Side-chain edits in a minibinder against a Holliday junction resolvase

A phenylalanine on a β-strand marks the site considered here on a Holliday junction resolvase, an enzyme that cuts four-way DNA junctions. The binder is a helical protein of 90 residues. All structures and effects on binding described here are computed predictions, not laboratory measurements.

Target sequence: MPIKTYHKGARAERELIHFLNARGFSCVRSASSGGYMYPVDVVAMKKDVILTFEIKSWAKKPKLDKSKMARFKEWSANAGAFPFLAWYNENRWRFLTLKQAEENQYEDENWMSLDNLISVFGV

Starting binder sequence: MSEEEKYERAAKRAARILRRLLPDITDEEVDAIVEYARELYENPSDKEAIARRLTSEHPEIKRVEKLLGGEEPLAHLLAFLADVFKDEFD

Structure prediction before any mutation:
């Protein structure tokens, strides 16, 4: 798709929310106006499980910078949530835990598919 | 705090997380999963191999494996819980 002047992060966020809704999660997305106030892109809740996501739809494997990680971690800890870096690329989702991102463990085998994420956290 | 006390604290946290994710999980299942998550932390190797060994040595875990949908999600669960031990020692 070449173009895709509208293949922005907001579209990726909506797609993730739709998939999670179909699997029984209740989701909220943050306002898209800067991350300084809202350090979490999507919050998904099912029963006693809360997941938080920072979403990147880059072609290249993303890495979180330290200041973004710190704010994301604190917000997620306050909520009792399990935080993830969510990467949308090539029509698929991959998820890395924030802990793995902190430990600089971005190797391909560490990323969960959407199906794996749902299997572990959506029971 | 001694090293063993840190392992004990991490194991308790891992167990709490596991019961939150799988509310009907038994104590026997929790103990086995947490033990193998600790082993994965101590010997960071092929998580799928650890999952296979877990179900082989603890047949009761086959129920949990089936509930999660197979070996792959079980391996990811083990890796996720292994990070609890890593957190305790950072």
């Amino acid at each position: 798709m070449p173009i895709k002047t509208y293949h922005k992060g907001a579209r990726a966020e909506r797609e993730l929310i739709h998939f999670l809704n179909a699997r029984g999660f209740s989701c909220v997305r943050s306002a898209s106006s800067g991350g300084y106030m809202y350090p979490v892109d999507v919050v998904a809740m099912k029963k006693d499980v809360i997941l938080t996501f920072e979403i990147k739809s880059w072609a290249k494997k993303p890495k979180l910078d330290k200041s973004k990680m710190a704010r994301f971690k604190e917000w997620s800890a306050n909520a009792g949530a399990f935080p993830f870096l969510a990467w949308y690329n090539e029509n698929r989702w991959r998820f890395l835990t924030l802990k793995q991102a902190e430990e600089n463990q971005y190797e391909d085998e560490n990323w969960m598919s959407l199906d794996n994420l749902i299997s572990v956290f959506g029971v | 705090m001694s090293e063993e006390e840190k392992y004990e604290r991490a194991a308790k946290r891992a167990a709490r997380i596991l019961r939150r994710l799988l509310p009907d999980i038994t104590d026997e299942e929790v103990d086995a999963i947490v033990e193998y998550a600790r082993e994965l932390y101590e010997n960071p190797s092929d998580k799928e191999a650890i999952a296979r060994r877990l179900t082989s040595e603890h047949p009761e875990i086959k129920r949990v494996e089936k509930l999660l949908g197979g070996e792959e999600p079980l391996a990811h669960l083990l890796a996720f819980l292994a990070d609890v031990f890593k957190d305790e020692f950072d």

That phenylalanine is the target's Phe82, and the binder approaches it mainly through helices 1 and 5. Each variant carries one edit to the binder and is compared with the parent, the best design up to that point.

(1) L21K changes Leu21 in helix 1, which rests against the target's Phe82 and Phe121. The variant ranks far lower than the parent, and no reliable complex is predicted. A likely reason is that lysine brings a charge to an aromatic surface, where it would shed water with little compensation.

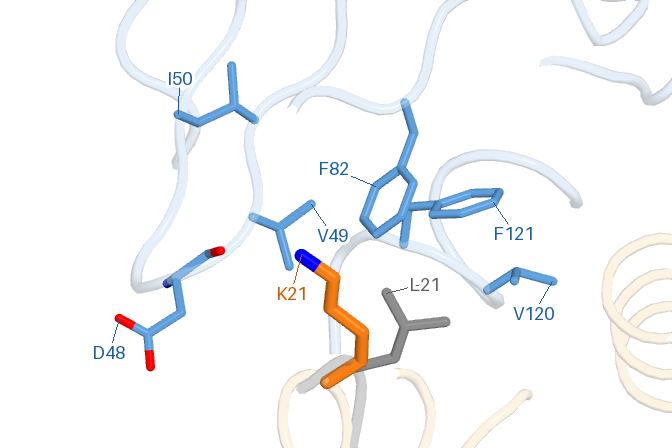
L21K laid onto the parent's pose near target Phe82 and Phe121, with the old side chain gray, the new one orange and target residues blue. Only one of the repeated predictions is pictured each time, with dashes for its possible hydrogen bonds; some don't hold up in repeat predictions, and the text doesn't count them.

(2) L21M replaces the same leucine, between the same two target rings, with a flexible nonpolar chain. It scores far below the parent. Met21 keeps both contacts and also reaches the target's Val120, so the contacts do not explain the drop. Leucine's branched shape may matter as well as its hydrophobicity.

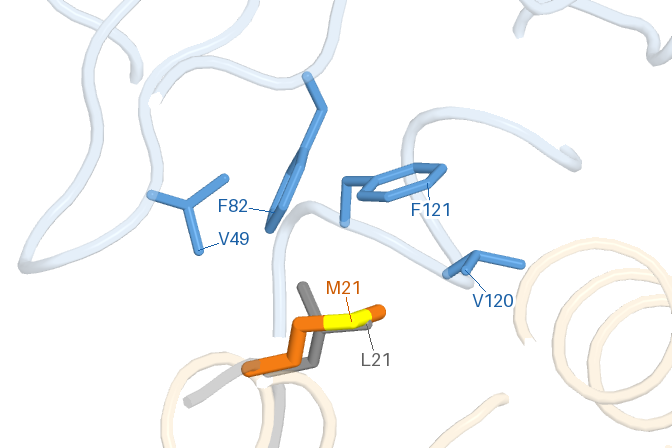
L21M with target Val49, Phe82, Val120 and Phe121.

(3) P73I edits Pro73, which lies early in helix 5 against the target's Ser119. By the score, the variant is greatly inferior. Its binding mode cannot be predicted with confidence. Proline is compact and suits the first turn of a helix, so isoleucine may crowd the target or unsettle that turn.

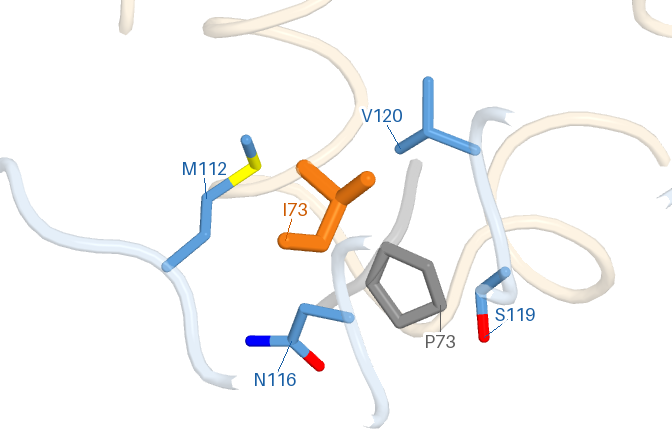
P73I with target Asn116, Ser119 and Val120.

(4) L77K puts lysine in place of Leu77, a helix 5 residue touching the target's Val120. The result ranks much lower, with no dependable placement on the target. Valine offers nothing to an ammonium group, so the edit probably trades a snug nonpolar contact for an unpaired charge.

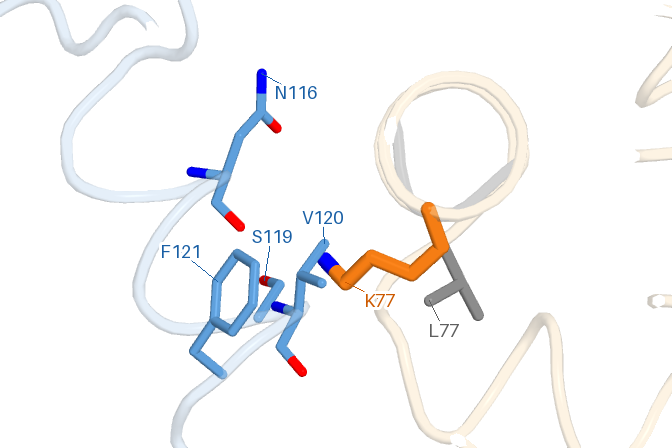
L77K laid onto the parent's pose, with target Ser119, Val120 and Phe121.

(5) L21A shortens the leucine that meets the target's Phe82 and Phe121. This variant scores well below the parent, and its docking is uncertain. A methyl group presumably cannot fill the space that leucine occupies.

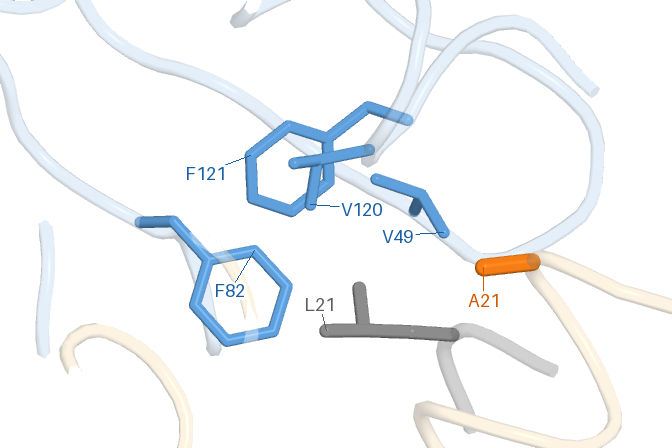
L21A with target Val49, Phe82 and Phe121.

(6) L77F swaps the leucine on the target's Val120 for an aromatic residue. It is inferior by a wide margin and yields no trustworthy complex. Phenylalanine is nonpolar but larger and more rigid, which suggests that this position is selective for shape as well as polarity.

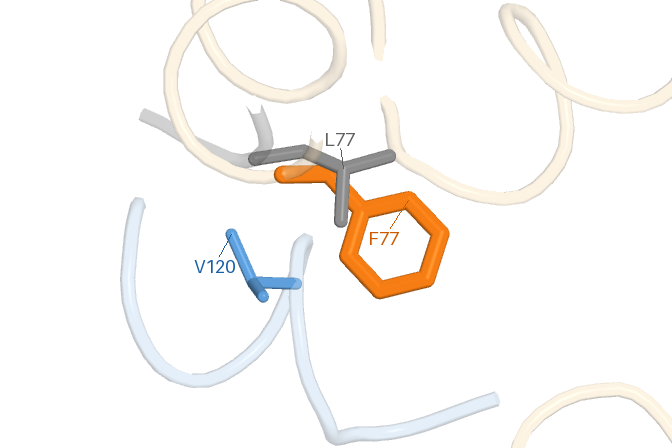
L77F with target Val120.

(7) H76F alters His76 in helix 5, which contacts the target's Met112 and Asn116 and hydrogen-bonds to the latter. The variant ranks higher and becomes the parent. Phe76 gives up the hydrogen bond but still touches both residues and adds the target's Trp111. Elsewhere, binder Lys86 gains a salt bridge to target Glu103. A nonpolar ring plausibly suits the tryptophan and methionine better than imidazole does.

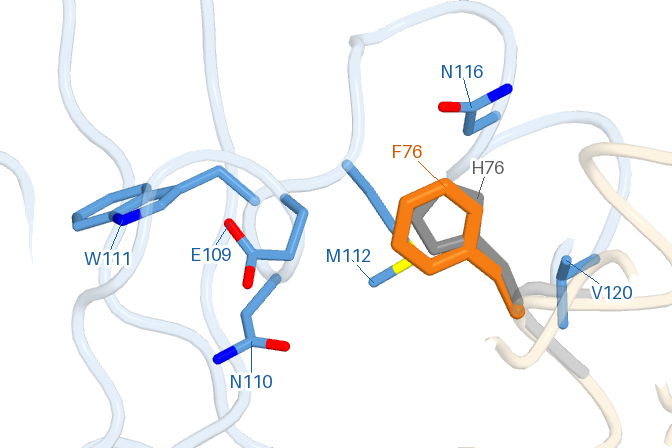
H76F with target Trp111, Met112 and Asn116.

(8) K47M, made on this new parent, changes Lys47 in helix 3, which hydrogen-bonds to the backbone of the target's Glu109. It scores below the parent. Met47 only grazes Glu109. Methionine has a similar length but no side-chain donor, so the missing bond is the probable cost.

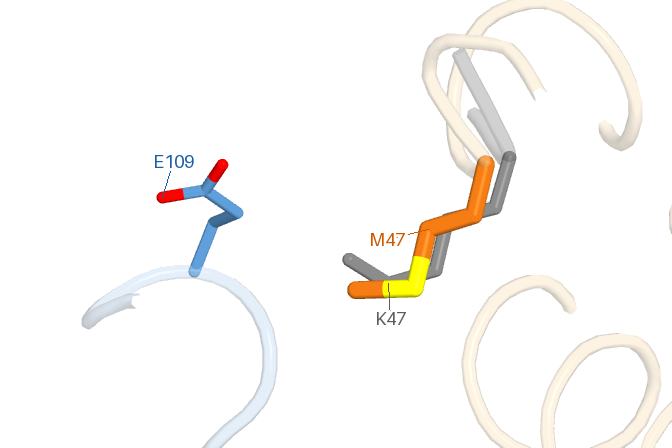
K47M with target Glu109.

(9) L21A is tested again with Phe76 present, where Leu21 contacts the target's Val49 as well as Phe82 and Phe121. The variant ranks far lower, and the prediction settles on no clear complex. Extra packing at position 76 apparently cannot make up for a gap here.

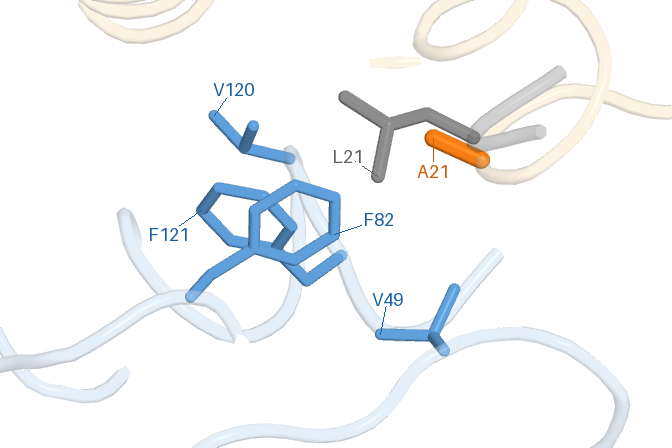
L21A in the Phe76 background, with target Val49, Phe82 and Phe121.

(10) F76K substitutes lysine for the ring lying against the target's Trp111, Met112 and Asn116. The score places it far below the parent. No convincing binding mode emerges, probably because a charged, flexible chain covers this largely nonpolar spot poorly.

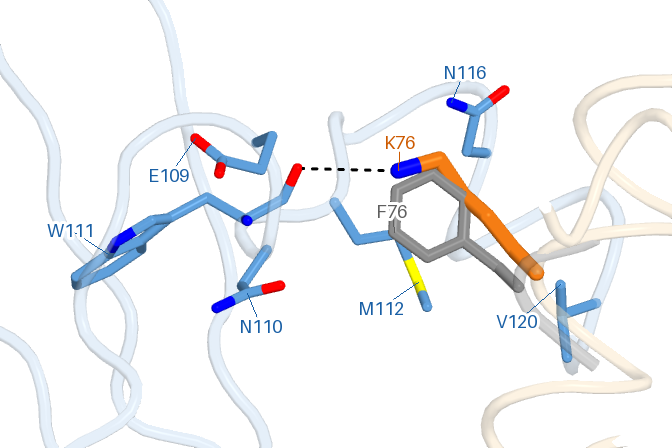
F76K with target Trp111, Met112 and Asn116.

(11) R20E reverses the charge of Arg20 in helix 1, which hydrogen-bonds to the backbone of the target's Asp48 and Gly80 and leans on Phe82. This variant is much inferior by the score, and its position on the target is unresolved. Glutamate cannot donate hydrogen bonds to backbone carbonyls, and it may also be repelled by Asp48.

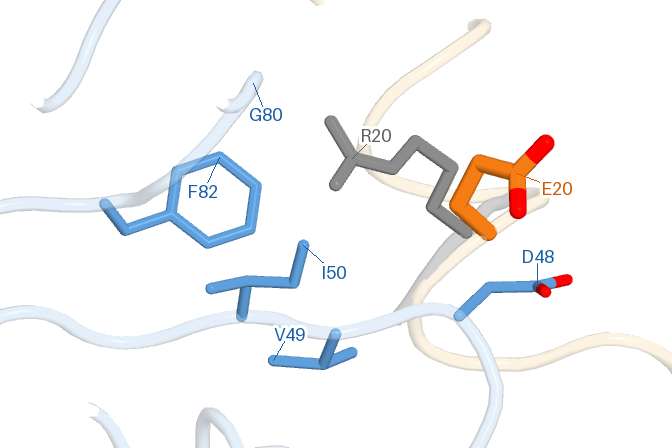
R20E laid onto the parent's pose, with target Asp48, Gly80 and Phe82.

(12) K47H places histidine at the lysine bonded to the backbone of the target's Glu109. The variant ranks lower. His47 makes no persistent contact with the target. Although histidine can donate a hydrogen bond, it is probably too short to do so here.

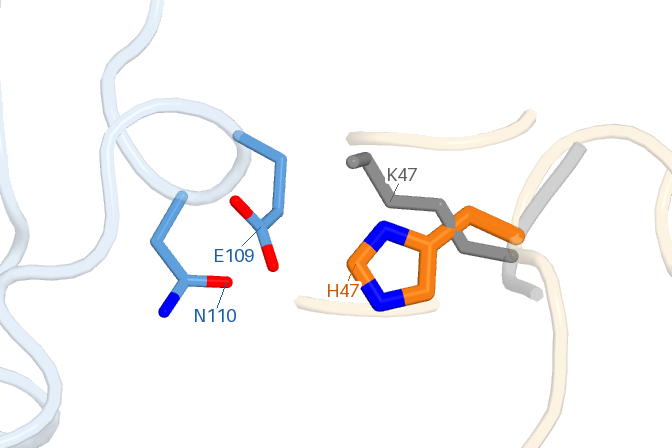
K47H with target Glu109 and Asn110.

(13) L22A trims Leu22, which sits in the loop after helix 1 and touches the target's Val123. It scores far below the parent. Ala22 hardly reaches the valine, and distant contacts shift too. Binder Lys47 loses its bond to target Glu109, binder Lys86 leaves target Lys99, and binder Asp83 comes near the like-charged target Glu103. Leu22 may therefore help to seat the whole binder.

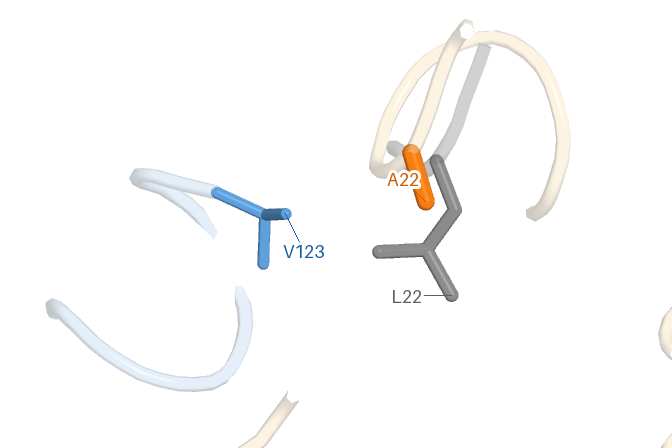
L22A with target Val123.

(14) F76R introduces arginine where phenylalanine meets the target's Trp111, Met112 and Asn116. Its rank is much lower, and the modelled complex is unreliable. As with lysine, a charged chain seems a poor substitute for a ring on this surface.

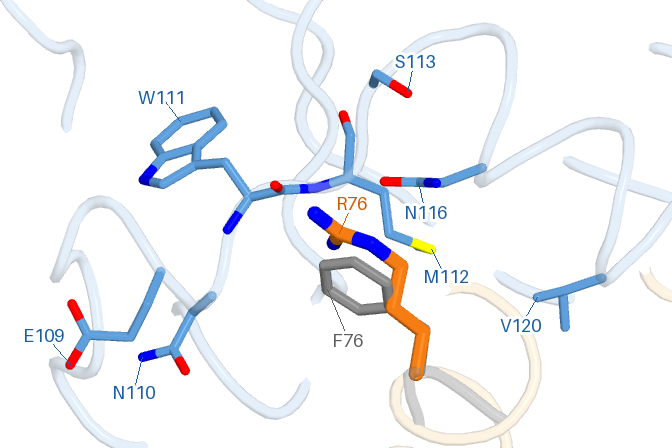
F76R laid onto the parent's pose, with target Trp111, Met112 and Asn116.

(15) D83E lengthens Asp83 in helix 5, which touches the target's Lys99, by one methylene. The variant is superior by the score and is carried forward with Phe76. Glu83 still contacts Lys99 and now also touches and hydrogen-bonds to the target's Thr97. The added reach is the likely benefit, since the charge is unchanged. The gain comes even though binder Leu21 loses contact with target Phe82, and binder Lys86 with target Lys99.

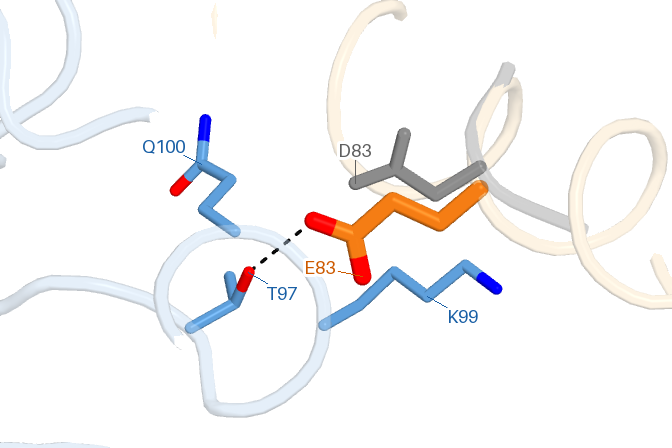
D83E with target Thr97, Lys99 and Gln100.

(16) K47E, made on the H76F+D83E parent, turns the lysine bonded to the backbone of the target's Glu109 into an acid. It scores below the parent. Glu47 holds no stable contact with the target. All three replacements at this position lose the backbone bond, which is the simplest explanation for their shared result.

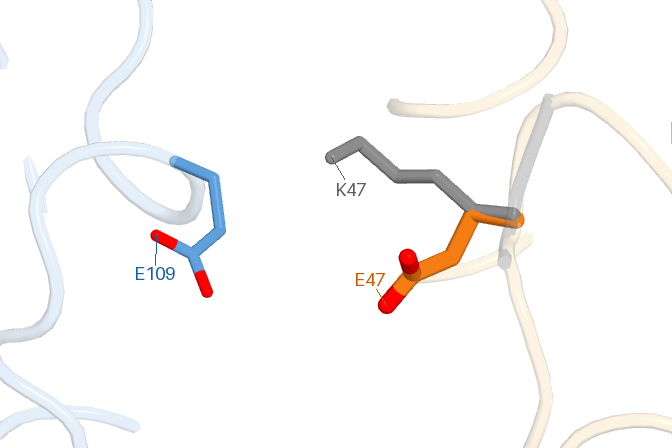
K47E with target Glu109.

(17) E72Q removes the charge from Glu72 in helix 5, which lies against the target's Asn116 and hydrogen-bonds to it. The variant ranks far lower. Gln72 preserves both interactions, so the local contacts do not account for this. Elsewhere, binder Leu21 regains target Phe82, but binder Lys47, Leu67 and Asp87 lose their respective bond to target Glu109, contact with Val123 and packing against Lys99. The charge may help to position the binder or stabilize the start of the helix.

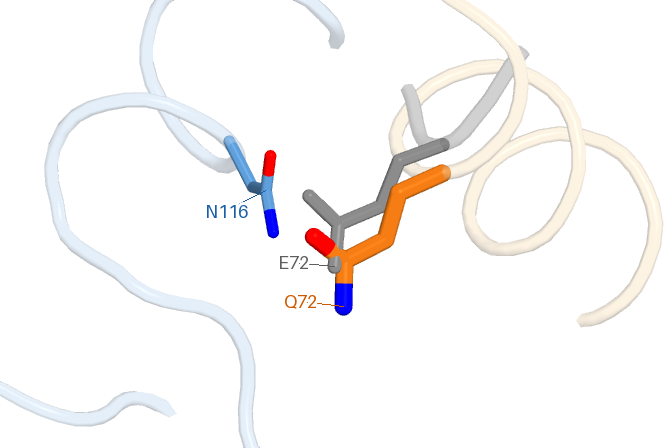
E72Q with target Asn116.

The best design overall is H76F+D83E. It ranks far higher than the starting design, and its interface is predicted with confidence.

Final binder sequence: MSEEEKYERAAKRAARILRRLLPDITDEEVDAIVEYARELYENPSDKEAIARRLTSEHPEIKRVEKLLGGEEPLAFLLAFLAEVFKDEFD

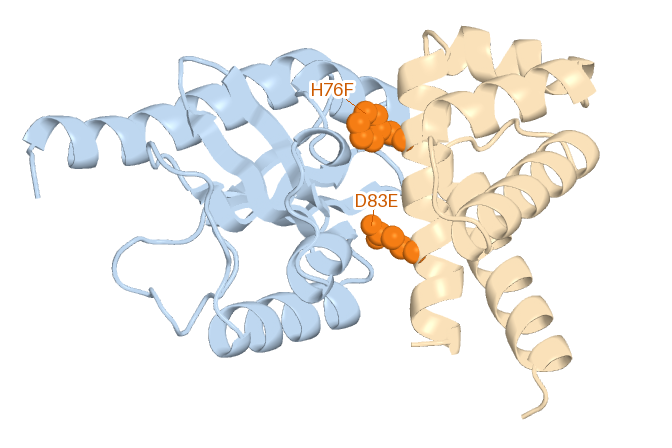
The final complex, with the target pale blue, the binder pale orange and the side chains changed by H76F+D83E as orange spheres.

The predictions favor a binder with a closely fitted nonpolar core. Leucines at binder positions 21, 22 and 77 cover the target's Val49 and Phe121, Val123, and Val120, respectively. Phenylalanine is preferred at 76, against target Trp111 and Met112, and proline at 73, against target Ser119. Binder Ile17 and Phe80 cover target Phe82, although neither is tested by an edit.

Around that core, the predictions favor polar side chains with enough reach. Binder Arg20 and Lys47 are long donors to the target's backbone, while glutamates at 72 and 83 bond to target Asn116 and Thr97. Binder Lys86 and Asp87, also unedited, form salt bridges with target Glu103 and Lys99.

The changes to avoid, by these predictions, are positive charge at 21, 76 or 77, shortening at 21 or 22, and loss of the basic side chains at 20 and 47. Even mild-looking swaps, such as L21M, L77F and E72Q, rank far lower, so similar chemistry alone does not preserve predicted binding at this site.